Shaping a nanobody against the UPF0102 protein EYC68_19600

Our target, the UPF0102 protein EYC68_19600 from a Chloroflexota bacterium, reads: MATNTHARKNFGDSAERLAALHLEQNGYQILARNVRTRYGEIDLVAQDADGLAFVEVKARRTRNHGAPEEALTPRKQLKLVQLGDTFIAEHELFHDKAWRIDVVAIELDKTGKLIRVEIIKNAVQM

Our starting binder, a nanobody, reads: QVQLVESGGGLVQAEGSLRLSCLVSGDIGRFYTMGWYRQAPGKQREFVARILVFGKIVYADSVRGRFTISKDNSKKTLYLQMGSLQPEDTAVYYCRLFQGKGYWGQGTQVTVSS

The site spans a target helix, from Leu78 to Ala89, the following loop around His95, and the chain's end at Met126. The nanobody's CDR2 lies against the helix and reaches the loop, while CDR1 and CDR3 meet at the chain's end. Numbering is sequential along each chain rather than by an antibody scheme. The structures and binding effects, however plausible, are computed and not measured. Every mutation is in the binder, and each variant is built on the best design so far, the incumbent.

We begin in CDR2 with p.Lys56Gly + p.Val58Ile. Lys56 grazes target Ala89, and Val58 has no lasting contact. Under this variant, interaction with the target is predicted to be strongly favoured, and it becomes the incumbent. Gly56 makes no steady contact, while Ile58 rests against target His95. Its extra carbon may supply the reach, though losing the lysine could also help.

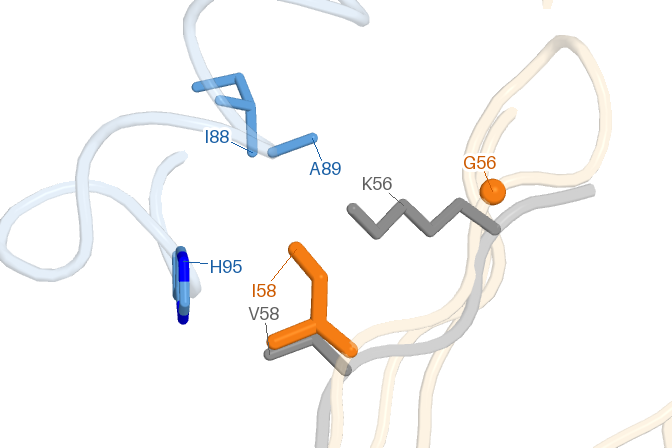
Here are p.Lys56Gly + p.Val58Ile near target Ile88, Ala89 and His95, with old side chains gray, new ones orange and target residues blue. These views use one predicted model apiece and draw its polar contacts as dashes; the description keeps to bonds found in a majority of the models.

In CDR1, the binder is changed by p.Gly29Gln + p.Phe31Val. Gly29 brushes target Met126, and Phe31 covers target Leu78, Val81, Val124 and Met126. What follows for predicted binding is severe impairment, with no reliable placement on the target. Valine is probably too small to span that hydrophobic patch, although replacing the flexible glycine may also matter.

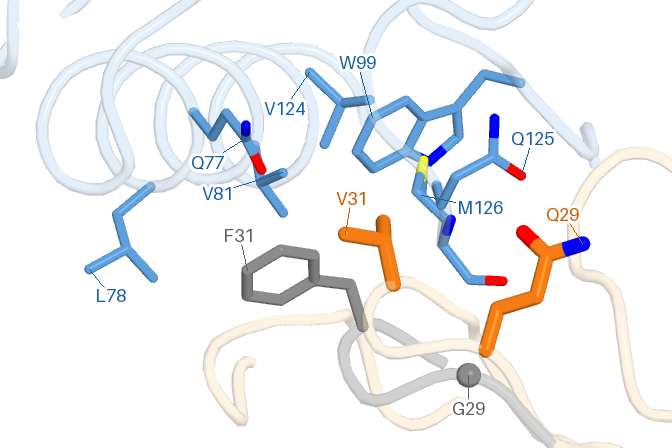
The mutations p.Gly29Gln + p.Phe31Val are overlaid on the incumbent's pose near target Leu78, Val81 and Met126.

Now take p.Val53Pro + p.Phe54Leu. Both original residues lie against target Val81 and Asp85 and hydrogen-bond to that aspartate through their backbones; Phe54 also reaches target Leu78 and Gln82. This pair, placed in the incumbent, seems highly unfavourable to modelled binding. No convincing pose emerges. Proline has no backbone NH to offer a carboxylate, which makes it the natural suspect.

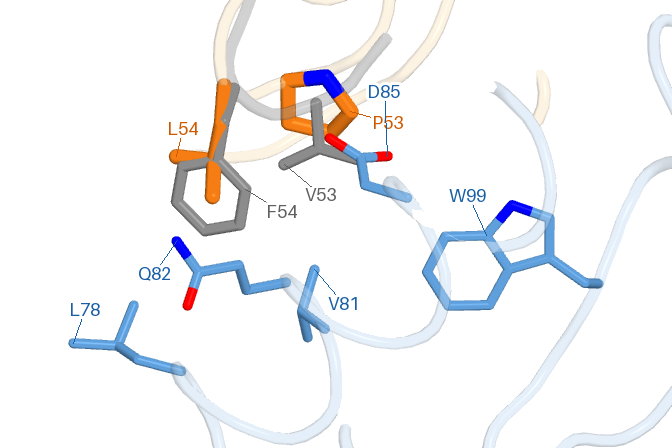
The mutations p.Val53Pro + p.Phe54Leu are overlaid on the incumbent's pose beside target Val81, Gln82 and Asp85.

Next comes p.Arg30Trp + p.Arg50Tyr. Arg30 only skims target Leu78, while Arg50, in CDR2, hydrogen-bonds to the backbone of target His95 and Lys97. This variant's predicted binding falls far short of the incumbent's, and its position is uncertain. Arginine can donate hydrogen bonds to several carbonyls at once, which tyrosine presumably cannot reproduce.

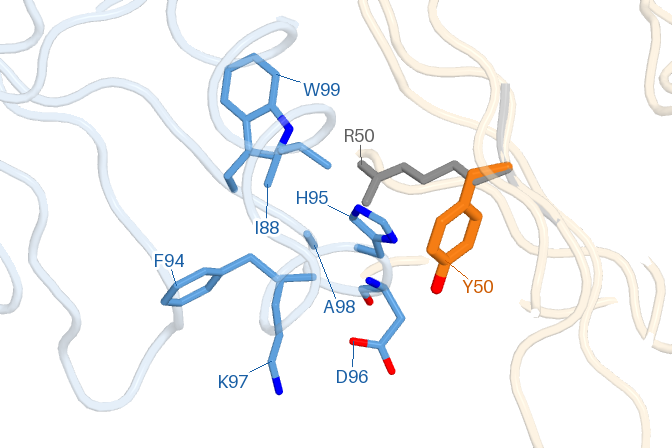
The mutation p.Arg50Tyr is overlaid on the incumbent's pose near target His95 and Lys97.

With p.Gly29Trp + p.Arg50Gln, we replace the glycine near target Met126 and that same loop-binding arginine. The complex is expected to hold much less tightly than the incumbent's, and it has no dependable geometry. Glutamine can donate hydrogen bonds but is shorter and uncharged; tryptophan may separately disturb CDR1.

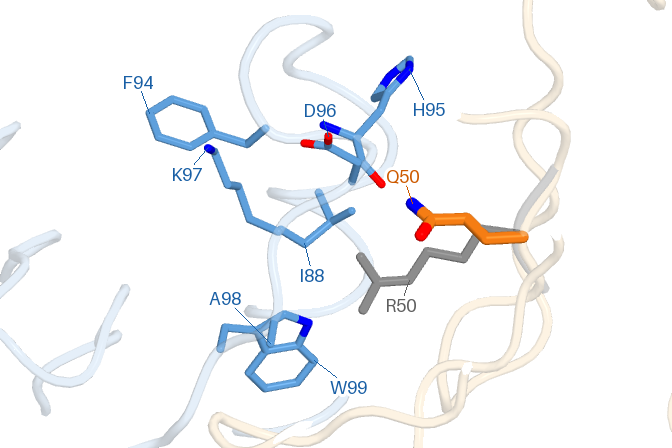
The mutation p.Arg50Gln is overlaid on the incumbent's pose beside target His95, Asp96 and Lys97.

Consider p.Phe54Leu + p.Arg96Gly. Phe54 lies along the target helix, and CDR3's Arg96 hydrogen-bonds to the backbone of target Asp96. Under this variant, predicted interaction is favoured, and both mutations are carried forward. Leu54 keeps target Val81, Gln82 and the backbone bond to Asp85. Gly96 has no steady contact, but the binder's framework engages: Tyr37 bonds to the backbone of target His95 and leans on Asp96, while Phe47 meets target His95.

Removing the arginine may let the target loop settle against the framework, outweighing the loss of Leu52's contact with target Ala89 and Gln99's bond to target Met126. Leucine's acceptability here also strengthens the case against Pro53.

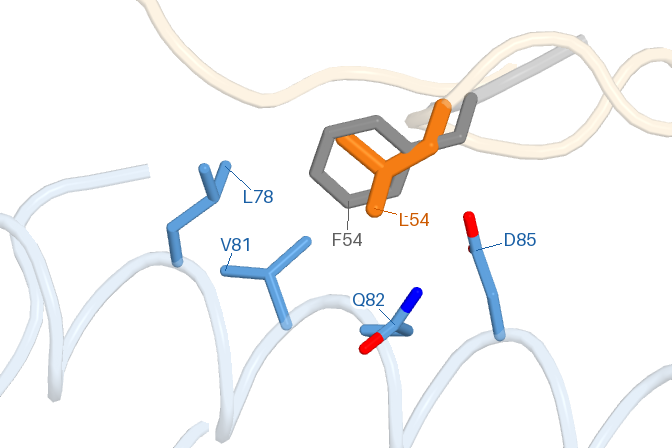
The mutation p.Phe54Leu is shown against target Leu78, Val81, Gln82 and Asp85.

The binder is next changed by p.Arg30Ser + p.Leu52Tyr. Arg30 now grazes target Met126, and Leu52 sits against target Asp85 and Ile88. The computed consequence is a large impairment, leaving no trustworthy pose. Since Arg30 is peripheral, the likelier cause is a long aromatic side chain where leucine fits the helix.

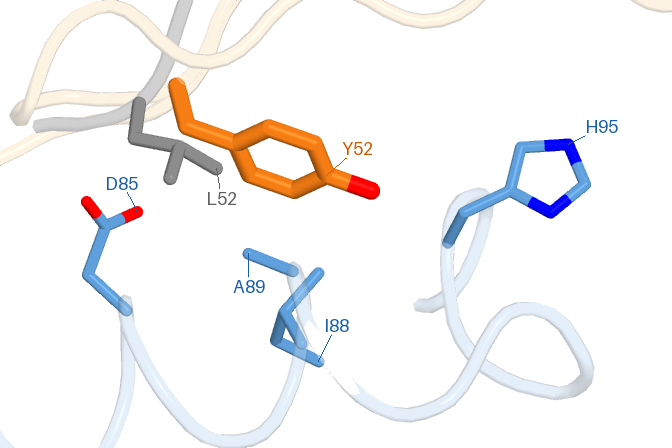
The mutation p.Leu52Tyr is shown near target Asp85, Ile88 and Ala89.

Now p.Gly56Lys + p.Phe98Val restores the original lysine at a position without steady contact and replaces a CDR3 ring resting on target Ala98. This pair appears very unfavourable to predicted binding. Lys56 merely brushes target Tyr39. Val98 bonds through its backbone to target Trp99, which Gln99 also touches, but Phe47 loses target His95 and Leu54 loses target Val81. The smaller side chain may let the binder tilt, though the lysine could share the blame.

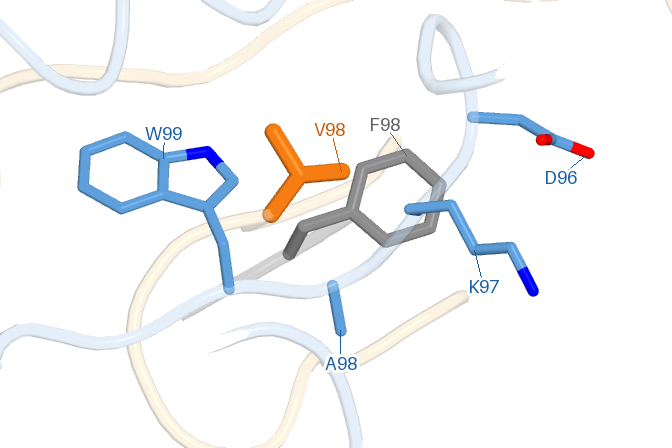
The mutation p.Phe98Val is shown beside target Lys97, Ala98 and Trp99.

In p.Leu52Trp + p.Phe98Tyr, we alter the leucine against target Asp85 and Ile88 and the ring against target Ala98. Modelled binding greatly underperforms the incumbent's, with no settled arrangement. Both side chains grow, so crowding at either contact is plausible.

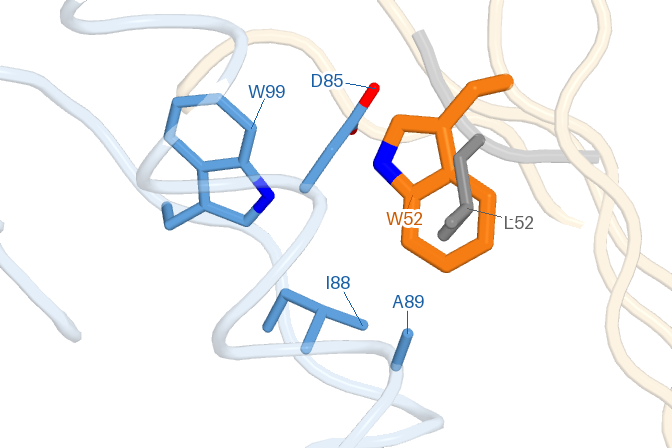
The mutation p.Leu52Trp is overlaid on the incumbent's pose near target Asp85, Ile88 and Ala89.

Within CDR3, p.Phe98Thr + p.Gly100Ser replaces that ring and a glycine lightly touching target Ala98, Trp99 and Met126. This complex is predicted to be far weaker than the incumbent's. Ser100 pairs backbones with target Trp99 and meets target Arg100, but Thr98 only skims the loop. Tyr37 loses target Asp96, and Leu54 loses target Val81. As with valine, a small residue at 98 may support the pose poorly.

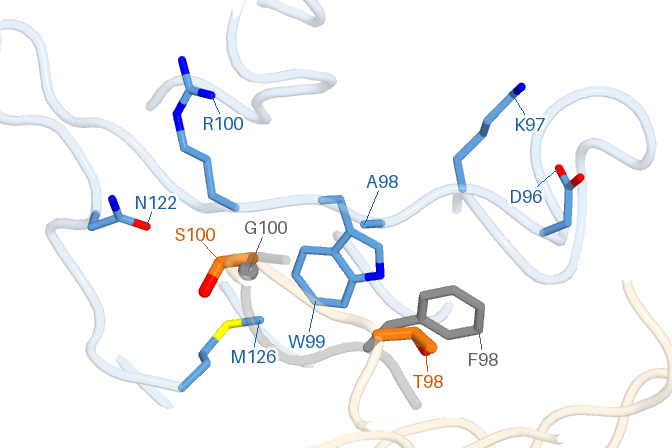
The mutations p.Phe98Thr + p.Gly100Ser are shown near target Ala98, Trp99 and Arg100.

We turn to p.Arg50Asn + p.Gly102Tyr. Arg50 now rests on target Ile88 besides bonding to the loop, and CDR3's Gly102 brushes target Ala98. Under this variant, computed interaction is heavily disfavoured, and the binder finds no credible position. Asparagine probably cannot bridge helix and loop; the tyrosine's part is unresolved.

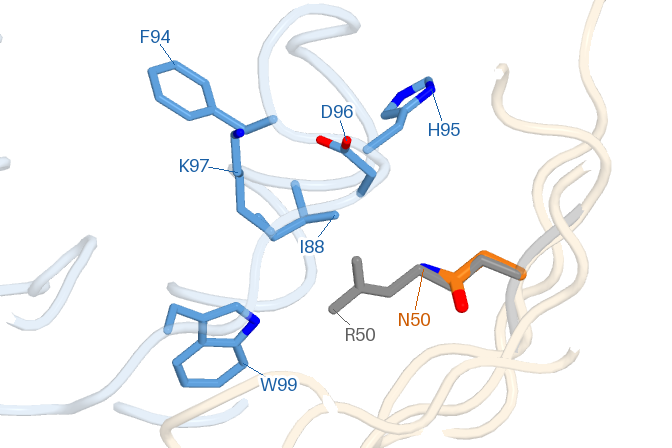
The mutation p.Arg50Asn is overlaid on the incumbent's pose near target Ile88, His95 and Lys97.

With p.Arg50His + p.Gly100Phe, we change that bridging arginine and the glycine near target Trp99. What follows is a major loss of predicted binding. His50 touches target His95 and bonds to its backbone, but misses target Lys97 and Ile88. Phe100 reaches target Arg100 and Asn122, and Gln99 pairs backbones with target Trp99. Meanwhile Phe31 leaves target Leu78, and Phe98 leaves target Ala98. The new contacts apparently cannot repay those lost.

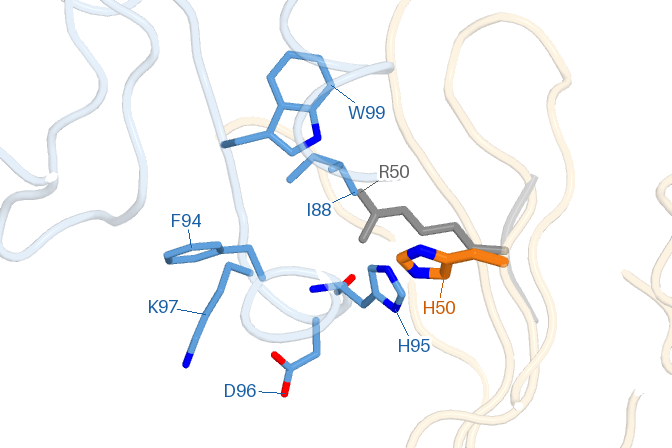
The mutation p.Arg50His is shown beside target Ile88, His95 and Lys97.

Back in CDR1, we have p.Arg30Glu + p.Thr33Ser. Arg30 grazes target Met126, and Thr33 has no lasting contact. This pair seems favourable to predicted binding, and it gives us a new incumbent. Neither new residue steadily touches the target. Elsewhere, Tyr37 settles against target His95, Phe98 meets target Lys97, and Gln99 regains its bond to the backbone of target Met126. The effect looks indirect, and the contacts do not tell us which mutation produces it.

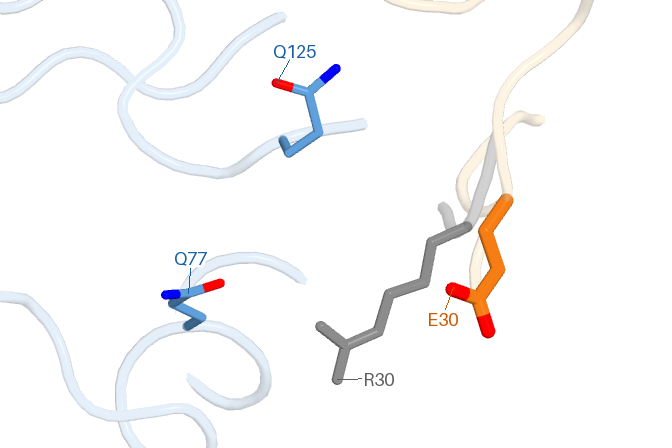
The mutation p.Arg30Glu is shown with target Gln77 and Gln125.

Take p.Leu52Val + p.Leu54His. Leu52 contacts target Asp85 and Ile88, while Leu54 contacts target Val81 and Gln82 and bonds to Asp85. The variant's expected binding trails the incumbent's by a wide margin. The pose shifts, leaving Val52 on target Asp85 and His54 on target Leu78. Ser33 now hydrogen-bonds to target Asp85, and Arg50 forms a salt bridge with it, but Tyr37 and Phe47 lose contacts with the target loop. The two leucines probably help keep the binder in register.

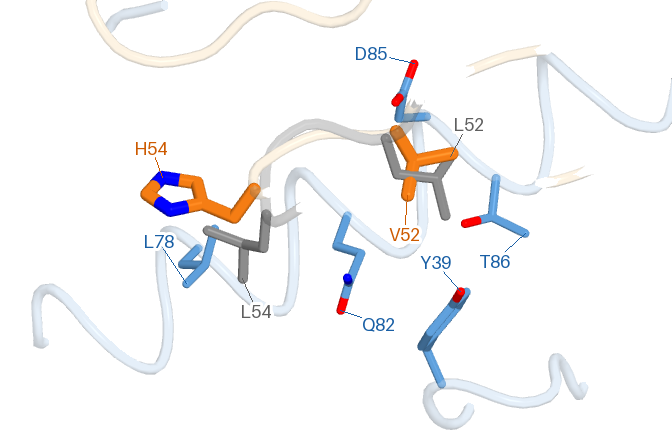
The mutations p.Leu52Val + p.Leu54His are shown near target Leu78, Gln82 and Asp85, with the earlier binder overlaid on the variant's pose.

Next, p.Arg50Lys + p.Leu52Gln changes both residues that lean on target Ile88, including the arginine bonded to target His95 and Lys97. The complex is modelled as binding less tightly than the incumbent's. Lys50 keeps only the bond to target His95. Gln52 hydrogen-bonds to both the side chain and backbone of target Asp85, but neither residue holds Ile88, and the contacts gained with the CDR1 pair disappear. Positive charge alone seems insufficient at 50.

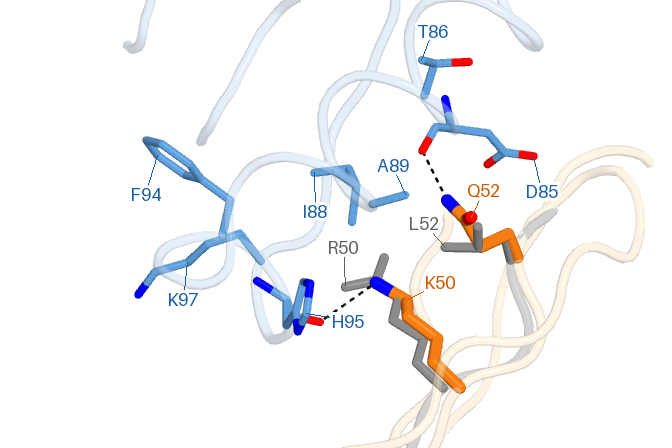
The mutations p.Arg50Lys + p.Leu52Gln are shown near target Asp85, Ile88 and His95.

In p.Arg50Lys + p.Leu52Phe, the same two contacts with the target's helix and loop are changed. Under this variant, predicted interaction is sharply disfavoured. Lys50 again bonds only to target His95. Phe52 covers target Asp85, Ile88 and Ala89, yet Tyr37 loses its packing on target His95, and Phe98 loses target Lys97. Because the lysine is shared, we can compare directly: phenylalanine fares worse than glutamine at 52, perhaps by wedging the partners apart.

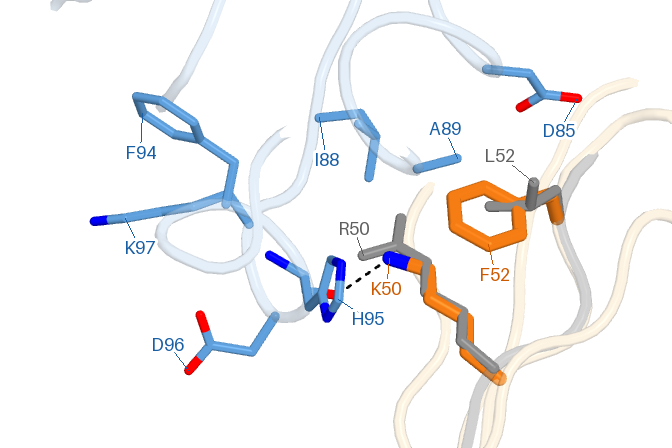
The mutations p.Arg50Lys + p.Leu52Phe are shown near target Asp85, Ile88, Ala89 and His95.

The binder is now changed by p.Arg50Leu + p.Phe98Trp. Arg50 bridges the target's helix and loop, and Phe98 lies along target Asp96, Lys97 and Ala98. Predicted binding suffers severely, and no reliable pose remains. Leucine's side chain cannot hydrogen-bond, and tryptophan may overfill the space beside the loop.

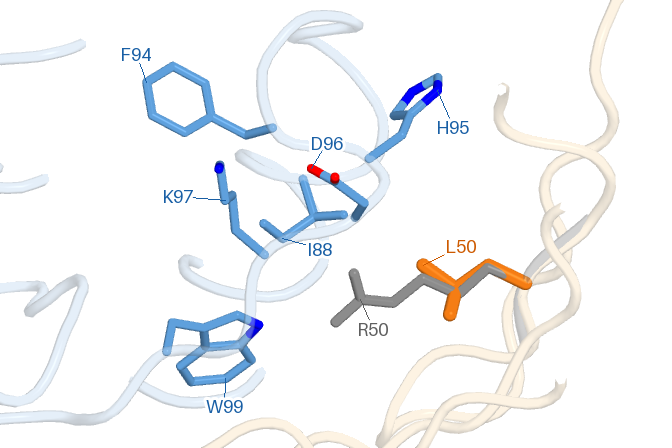
The mutation p.Arg50Leu is overlaid on the incumbent's pose beside target Ile88, His95 and Lys97.

Consider p.Gly100Arg + p.Gly102Trp. Gly100 now pairs backbones with target Trp99, and Gly102 skims target Ala98. This pair seems deeply unfavourable to computed binding. The binder's Arg100 only brushes target Asn122, Gln125 and Met126, without that backbone bond, and Trp102 only grazes the loop. Leu52 gains target Ala89, but Tyr37, Arg50 and Phe98 each lose a contact. The glycines probably let CDR3 lie close.

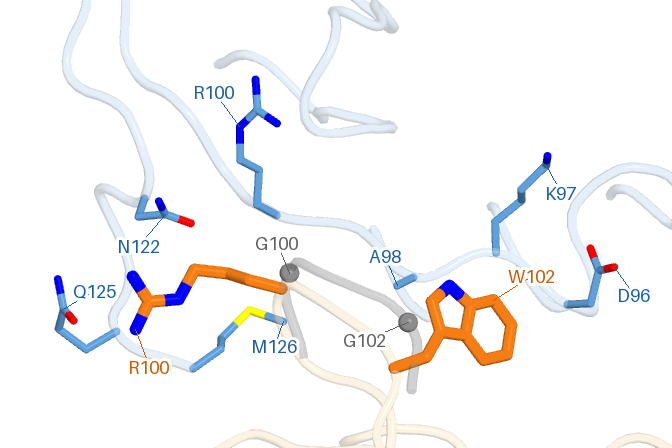
The mutations p.Gly100Arg + p.Gly102Trp are shown near target Ala98, Asn122, Gln125 and Met126.

The best design overall therefore carries p.Arg30Glu + p.Thr33Ser + p.Phe54Leu + p.Lys56Gly + p.Val58Ile + p.Arg96Gly. It has a confidently modelled interface and is predicted to bind far better than the start.

Its sequence is: QVQLVESGGGLVQAEGSLRLSCLVSGDIGEFYSMGWYRQAPGKQREFVARILVLGGIIYADSVRGRFTISKDNSKKTLYLQMGSLQPEDTAVYYCGLFQGKGYWGQGTQVTVSS

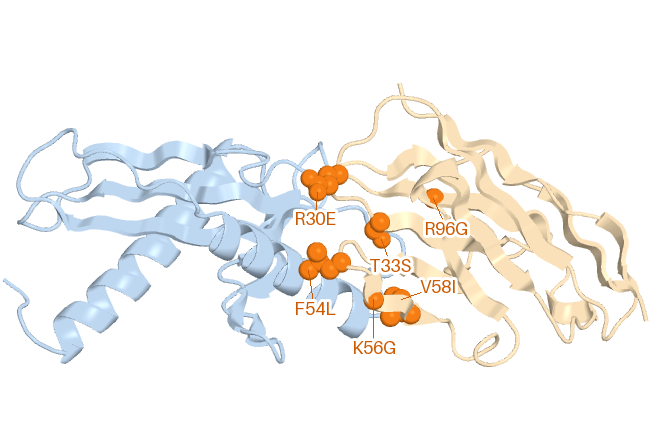
The whole final complex shows the target in pale blue, the binder in pale orange and side chains that differ from the start as orange spheres.

So what does this target want? Mutations came in pairs, so single-position preferences remain inferences. Along the target helix, the predictions favour moderate aliphatic side chains, Leu52, Val53 and Leu54, with the backbone at 53 and 54 free to bond to target Asp85. They favour Arg50 bridging target Ile88 and the backbone of His95 and Lys97, with Ile58, Tyr37 and Phe47 gathered around target His95. Glycine at 96 may make room for the framework, where Arg45 forms a salt bridge with target Asp96 and Trp104 rests against it.

They also favour Phe98 along the target loop, Gly100 against target Trp99, and Phe31 and Gln99 on target Met126. They argue against replacing Arg50 or Phe98, aromatics at 52, proline at 53, and bulk at the glycines 29, 100 and 102. Above all, they favour holding helix and loop together, since new contacts that come at the expense of that grip do not pay.